Q: The target is an anti-anti-sigma factor from Kineococcus: MSTPSPEPSSPRSPDLREDRPDGLVTVERDGDRVLVHLSGEIDDELRLDLDEAAARVGTLLRSRPRAGGDAVHVEATGVSFMDSAGAAFLARLAVLARPARVSVAPSRTVAFLLDVTALADVLDVTGDVIEDVTGDVTDPDGRAGF

The starting binder is: SQEFKEKLFKGFEEEYDVMVKPLNPEDKKRFLELKERFKRLVNNPKVSINLLKLFLSAFGYIYALKVGGDEKAPYKFVERVFEKARAQ

Computed backbone of the complex, before any changes:
Amino acid sequence: MSTPSPEPSSPRSPDLREDRPDGLVTVERDGDRVLVHLSGEIDDELRLDLDEAAARVGTLLRSRPRAGGDAVHVEATGVSFMDSAGAAFLARLAVLARPARVSVAPSRTVAFLLDVTALADVLDVTGDVIEDVTGDVTDPDGRAGF
Amino acid sequence: SQEFKEKLFKGFEEEYDVMVKPLNPEDKKRFLELKERFKRLVNNPKVSINLLKLFLSAFGYIYALKVGGDEKAPYKFVERVFEKARAQ
């Protein structure tokens, strides 16, 4: 067995642990808000974990509805890579929290993606303001997922 | 290819024209700004197809937030834009 499973047996791979070596998402309640941690590489390989996290956020929000403010905080300063799966996850959290808002503490890579996609307009982004990238879309340090 | 990016913009425009019709004037103005941003990305040779796809996904979510749509509608929007581009 020498393909993605080089190692099956089963799979393998060295088994391997199939875990996402660098990607992680966790969800916990922090008082009256939900705290989501993201770290490492947030991409489609993490999609089942991201789906489970989104479902748990929805459940936690429904158990303690809020009228406003930031109902969810995403701690993403440890994210080294993010592609459309991660961006979609953040946007899903915004839809789930409505009418409350979602705050995000981004890494440089996450901040760049939120600005370029205009998701920064619908999330409460914490930390340093990044430069306007509408006229310059070069990848700032080569870690973005595009 | 730049030719395909132009097809993506045309497909996006067809979807966009339908999507903004029911919006009030203030929201139409905000979505026009997003359309103009997408146009600039399409015309930038350094911008990859993957970044354009990411923008389209984000556009779909921003729209869903405005009109109260469900979280799956943005995926269908992106698929329709790409299908229209490939059909040209």
């Amino acid at each position: 067995m020498s393909t993605p499973s080089p190692e099956p047996s089963s799979p393998r791979s060295p088994d391997l642990r199939e875990d996402r070596p660098d990607g992680l998402v966790t969800v916990e309640r922090d008082g009256d808000r939900v705290l989501v941690h993201l770290s490492g590489e947030i991409d489609d390989e993490l999609r089942l974990d991201l789906d489970e996290a989104a479902a748990r956020v929805g459940t936690l929000l429904r158990s303690r509805p809020r009228a406003g403010g930031d109902a969810v905080h995403v701690e993403a300063t440890g994210v080294s890579f993010m592609d459309s799966a991660g961006a979609a996850f953040l946007a899903r959290l915004a839809v789930l929290a409505r009418p409350a808002r979602v705050s995000v503490a981004p890494s440089r890579t996450v901040a760049f993606l939120l600005d370029v996609t205009a998701l920064a307009d619908v999330l409460d982004v914490t930390g340093d303001v990044i430069e306007d990238v509408t006229g310059d879309v070069t990848d700032p340090d080569g870690r973005a997922g595009f | 290819s730049q030719e395909f990016k132009e097809k993506l913009f045309k497909g996006f425009e067809e979807e966009y024209d339908v999507m903004v019709k029911p919006l009030n004037p203030e929201d139409k103005k905000r979505f026009l700004e997003l359309k103009e941003r997408f146009k600039r990305l399409v015309n930038n040779p350094k911008v990859s197809i993957n970044l354009l796809k990411l923008f389209l996904s984000a556009f779909g979510y921003i729209y869903a937030l405005k009109v109260g749509g469900d979280e799956k509608a943005p995926y269908k929007f992106v698929e329709r834009v790409f299908e229209k581009a490939r059909a040209q």

A: All structures and effects here come from computed predictions, not measurements.

Q: The first trial puts valine in place of Leu34 and leucine in place of Arg40, in the binder's second helix. Leu34 grazes target Ala118; Arg40 has no steady contact. Tell me whether this affects binding.

A: It seems to: predicted binding weakens. No reliable pose emerges, which such sparse contacts don't explain.

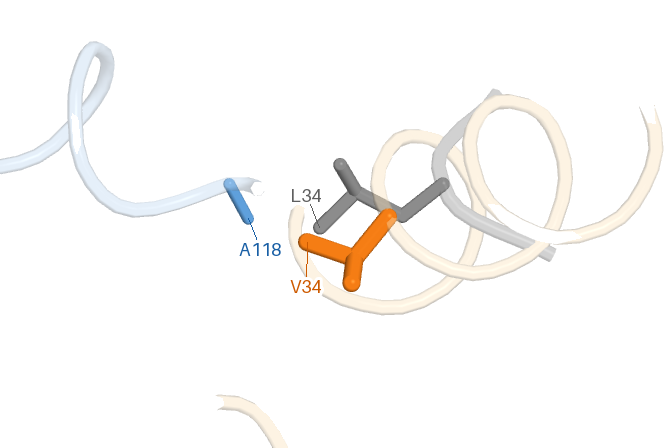
Valine in place of Leu34 near target Ala118, with old side chains gray, new ones orange and target residues blue. These views use one predicted model apiece and draw its polar contacts as dashes; the discussion ignores those that don't recur across predictions.

Q: Summarise the consequence of alanine in place of Lys46 and aspartate in place of Glu71. In the binder's loops, Lys46 brushes target Thr138 and Glu71 forms a salt bridge with target Arg92.

A: Essentially unaltered predicted binding. Ala46 makes no lasting contact, but the shorter acid keeps the bridge, which may be what matters. Neither mutation is kept.

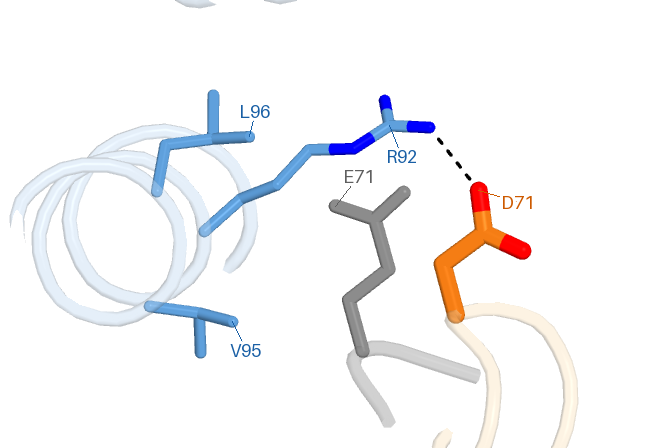
Aspartate in place of Glu71, with target Arg92, Val95 and Leu96.

Q: In the binder's third helix, Leu54 packs against target Ser84, Leu113 and Thr117, and Tyr61 against Ala88, Ala91 and Arg92. Would you expect alanine in place of Leu54 and phenylalanine in place of Tyr61 to loosen the hold?

A: No, the predicted hold tightens greatly, and this becomes the parent sequence. Ala54 touches only Ser84, while Phe61 keeps tyrosine's partners. Binder Leu41 gains target Val116, and binder Lys53 gains Ser84. Less bulk may let the helix settle, and losing a hydroxyl may suit the alanine patch, but neither effect is isolated.

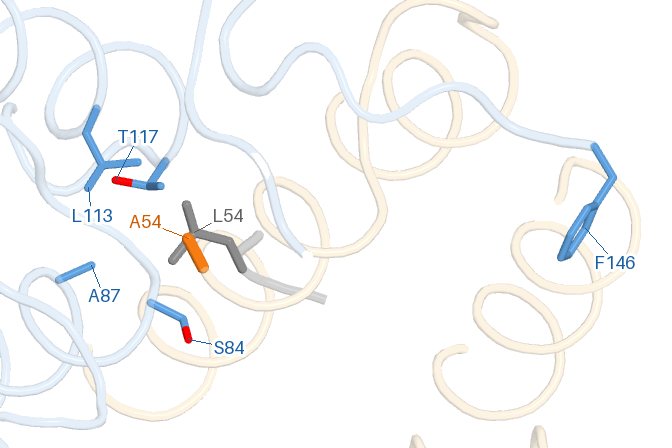
Alanine in place of Leu54, with target Ser84, Leu113 and Thr117.

Q: How would you characterise arginine in place of Leu41 with tyrosine in place of Leu65? Leu41, in the second helix, rests on target Val116; Leu65, in the third, on Ala94, Val95, Arg98 and Val122.

A: The modelled bound state is destabilised. Tyr65 keeps those partners and adds hydrogen bonds to target Arg98 and Arg101, but Arg41 hardly reaches Val116. Trading hydrophobic packing for a charge may be the cost.

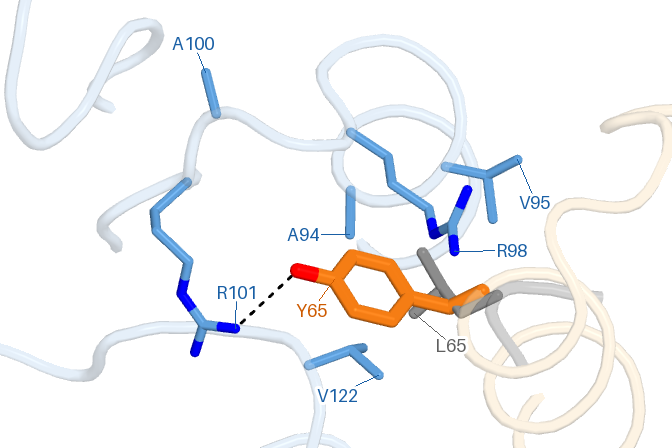
Tyrosine in place of Leu65, with target Ala94, Val95, Arg98, Arg101 and Val122.

Q: Tell me whether glutamine in place of Asn50 and aspartate in place of Leu65 affect binding. Asn50, in the third helix, skims target Ser84, and Leu65 covers the patch around Val95.

A: They seem to: predicted binding weakens sharply. Gln50 has no steady partner. Asp65 forms a salt bridge with target Arg98 but loses Ala94 and Val122, suggesting that a charge pair cannot replace nonpolar cover here.

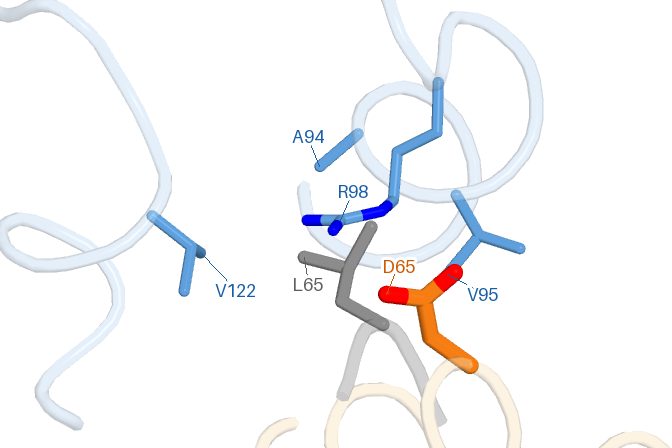
Aspartate in place of Leu65, with target Ala94, Val95, Arg98 and Val122.

Q: Summarise leucine in place of Ala58 with asparagine in place of Glu71. Ala58, in the third helix, sits against target Thr117 and Leu119; Glu71 now touches Leu96 as well as bridging to Arg92.

A: Reduced predicted binding, in a different pose. Leu58 meets target Asp83, Leu113, Val116 and Thr117, and neutral Asn71 loses the bridge. Crowding or the missing charge could each displace the binder.

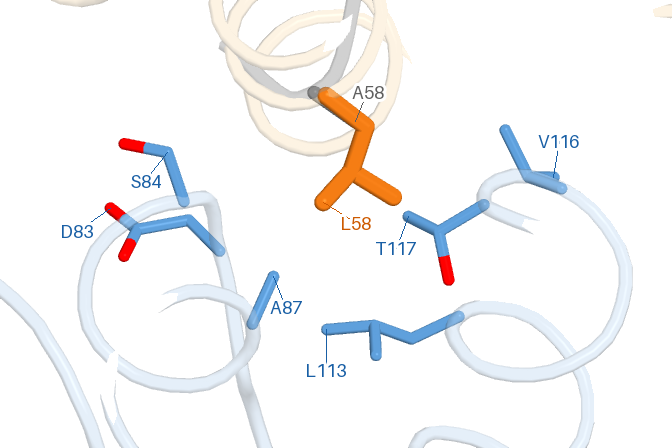
Leucine in place of Ala58, the old binder overlaid on the new pose, with target Asp83, Leu113, Val116 and Thr117.

Q: Would you expect phenylalanine in place of Leu51 and leucine in place of Phe55 to loosen the hold? From the third helix, they meet target Val116 and Thr117 respectively.

A: Yes, it is predicted to loosen. Phe51 adds target Phe112 and Leu113, and Leu55 adds Val116, but binder Leu41 loses Val116 and binder Leu65 loses Arg98. Moving the ring may disturb the surrounding fit.

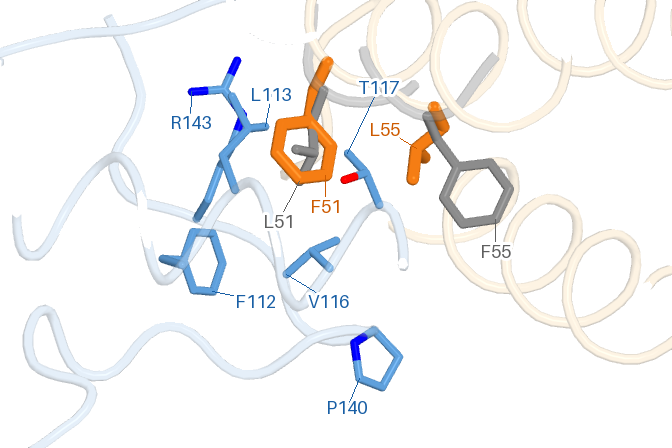
Phenylalanine in place of Leu51 and leucine in place of Phe55, with target Phe112, Leu113, Val116 and Thr117.

Q: How would you characterise proline in place of both Leu34 and the loop residue Gly69? They lightly touch target Ala118 and Val95 respectively.

A: The modelled bound state is strongly destabilised. The pose shifts, neither proline holds a contact, and binder Ala58, Ile62 and Leu65 each lose a partner. Proline probably distorts the helix, the loop or both.

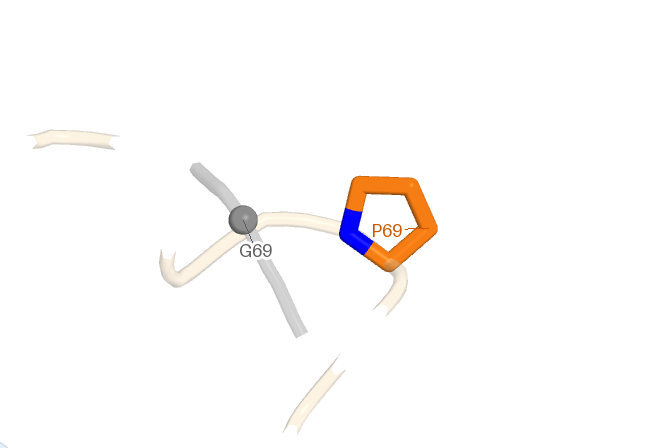
Proline in place of Gly69, the old binder overlaid on the new pose, with no target residue near enough to draw.

Q: Tell me whether tryptophan in place of both Gly68 and Glu71 affects binding. In that same loop, Gly68 grazes target Arg98 and Glu71 pairs with Arg92.

A: It seems to: predicted binding weakens greatly. Trp68 finds no steady partner, and Trp71 lies against Arg92 without a salt bridge. Lost charge and reduced loop flexibility are both plausible causes.

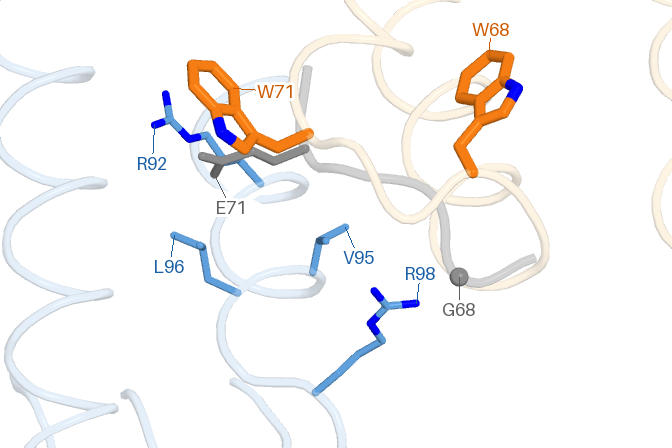
Tryptophan in place of Gly68 and Glu71, with target Arg92, Val95, Leu96 and Arg98.

Q: Summarise glutamate in place of Arg37 with phenylalanine in place of Leu65. Arg37, in the second helix, hydrogen-bonds to the backbone of target Asp115; Leu65 lies on the Val95 patch.

A: Predicted binding is about unaltered, so the parent sequence stays. Glu37 loses that bond, while Phe65 keeps leucine's partners and adds a backbone hydrogen bond to target Arg98. The patch seems to tolerate a ring, though opposing effects could cancel.

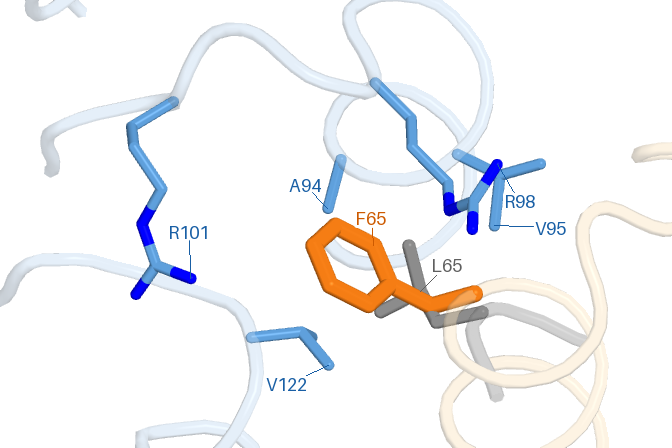
Phenylalanine in place of Leu65, with target Ala94, Val95, Arg98 and Val122.

Q: Would you expect glutamate in place of Ala54 and arginine in place of Glu71 to loosen the hold? Their present partners include target Ser84 and Arg92 respectively.

A: Yes, the predicted hold loosens drastically, with no dependable pose. Glu54 would bring bulk and charge near target Asp83, and Arg71 would face another arginine, so repulsion is plausible at either site.

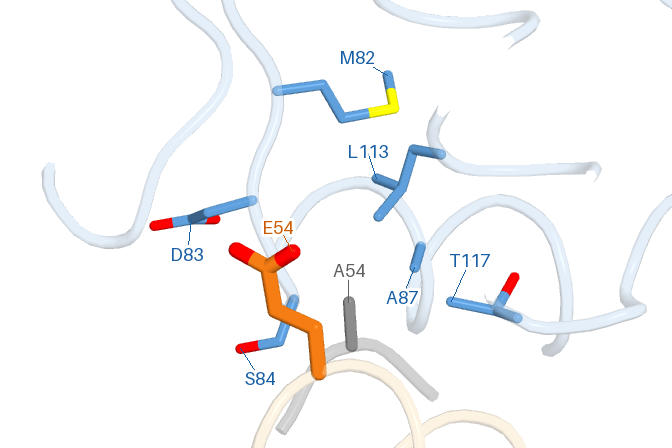
Glutamate in place of Ala54, with target Asp83, Ser84, Leu113 and Thr117.

Q: How would you characterise leucine in place of Lys46 with glutamine in place of Ala58? Lys46 now brushes target Val137, and Ala58 nestles against Thr117 and Leu119.

A: The modelled bound state is severely destabilised, and no pose is trustworthy. As with leucine earlier, position 58 may lack room for a larger side chain.

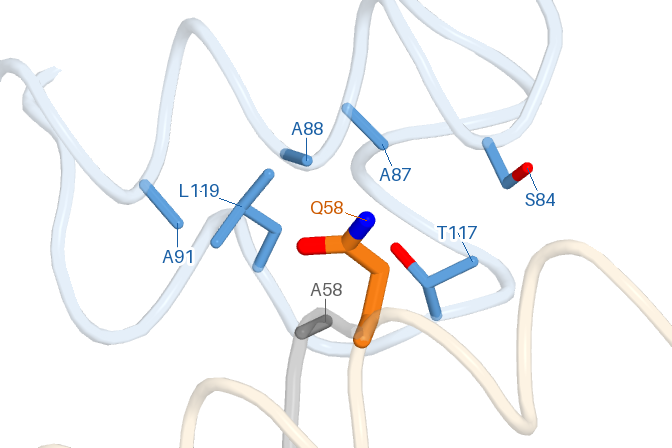
Glutamine in place of Ala58, with target Ala87, Ala88, Thr117 and Leu119.

Q: Tell me whether glutamine in place of Leu41 and valine in place of Gly69 affect binding. Leu41 leans on target Val116, and Gly69 skims Val95.

A: They seem to: predicted binding drops steeply. Gln41 still meets Val116, and Val69 has no steady contact. The contacts explain little; polarity at 41 or a stiffer loop may be responsible.

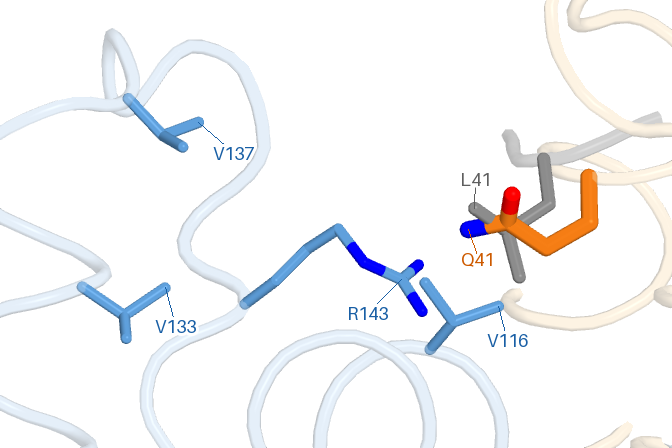
Glutamine in place of Leu41, with target Val116, Val133 and Val137.

Q: Summarise valine in place of Leu34 with isoleucine in place of Leu51, where the leucines graze target Ala118 and pack against Val116 respectively.

A: Greatly reduced predicted binding. Val34 loses its contact, and Ile51 only brushes target Phe112, Leu113 and Val116. Both branch close to the backbone, which may suit these helices less well.

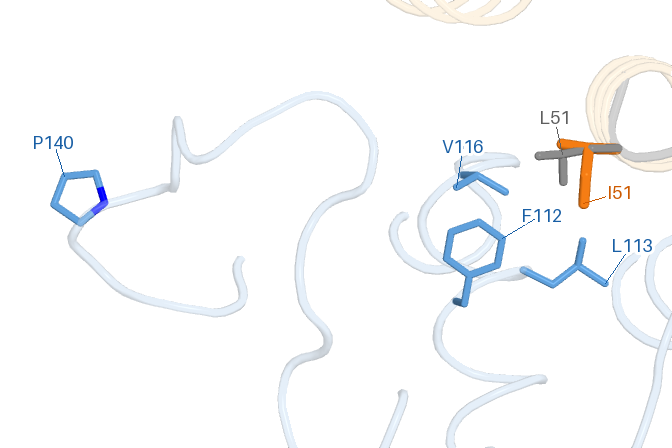
Isoleucine in place of Leu51, with target Phe112, Leu113 and Val116.

Q: Would you expect valine in place of Phe55 and glutamine in place of Ala58 to loosen the hold? Both originals touch target Thr117.

A: Yes, the predicted hold is far looser, with no credible pose. Gln58 is common to two such results, which implicates it, though losing the ring at 55 may contribute.

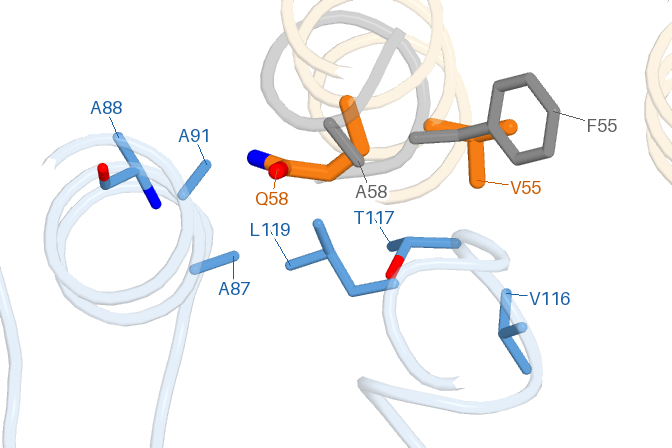
Valine in place of Phe55 and glutamine in place of Ala58, with target Val116, Thr117 and Leu119.

Q: How would you characterise aspartate in place of Glu71 with phenylalanine in place of Tyr75? Glu71 contacts target Arg92 and Leu96; Tyr75, in the fourth helix, rests on Ala88.

A: The modelled bound state is stabilised, and both mutations are kept. Asp71 retains the bridge and adds target Val95, while Phe75 adds Arg92. Binder Asn50 gains target Asp83 and a hydrogen bond to Ser84's backbone. Asp71 appeared in an earlier neutral trial, hinting that Phe75 helps, but the background differed.

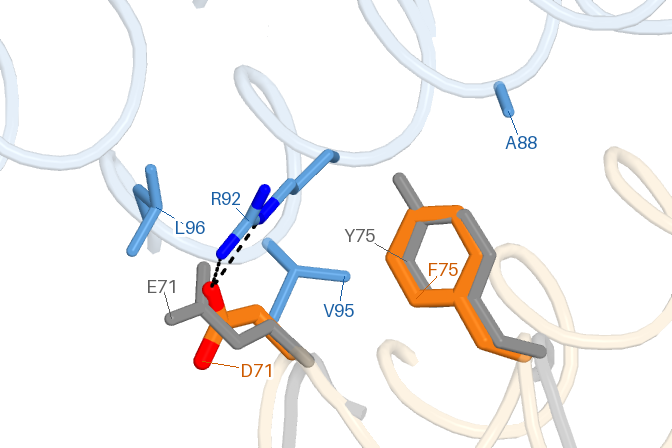
Aspartate in place of Glu71 and phenylalanine in place of Tyr75, with target Ala88, Arg92, Val95 and Leu96.

Q: Which design is best overall, and what does this target want?

A: That last one, carrying Ala54, Phe61, Asp71 and Phe75, has a confidently modelled interface and is predicted to bind far better than the start: SQEFKEKLFKGFEEEYDVMVKPLNPEDKKRFLELKERFKRLVNNPKVSINLLKAFLSAFGFIYALKVGGDDKAPFKFVERVFEKARAQ

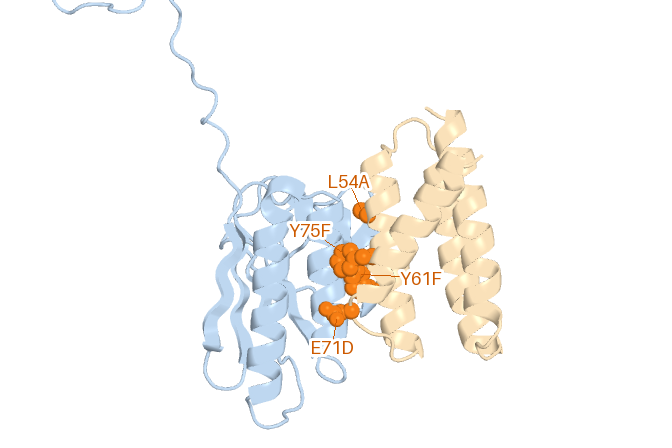
The final complex, target pale blue and binder pale orange, with side chains that differ from the start as orange spheres.

The mutations came in pairs, so individual preferences are inferences. The predictions favor a largely nonpolar third helix, with small residues at binder positions 54 and 58 facing target Ser84, Thr117 and Leu119. They favor binder phenylalanines at 61 and 75 over target Ala88 and Arg92, and an acid at 71 to pair with that arginine. Binder Leu41, Leu51, Phe55 and Ile62 cover the target from Val116 to Val122, while leucine or phenylalanine at 65 covers the Val95 patch. They disfavor bulk at 54 or 58, polar residues at 41, aspartate at 65, losing the acid at 71, and replacing Leu34 or the binder's loop glycines.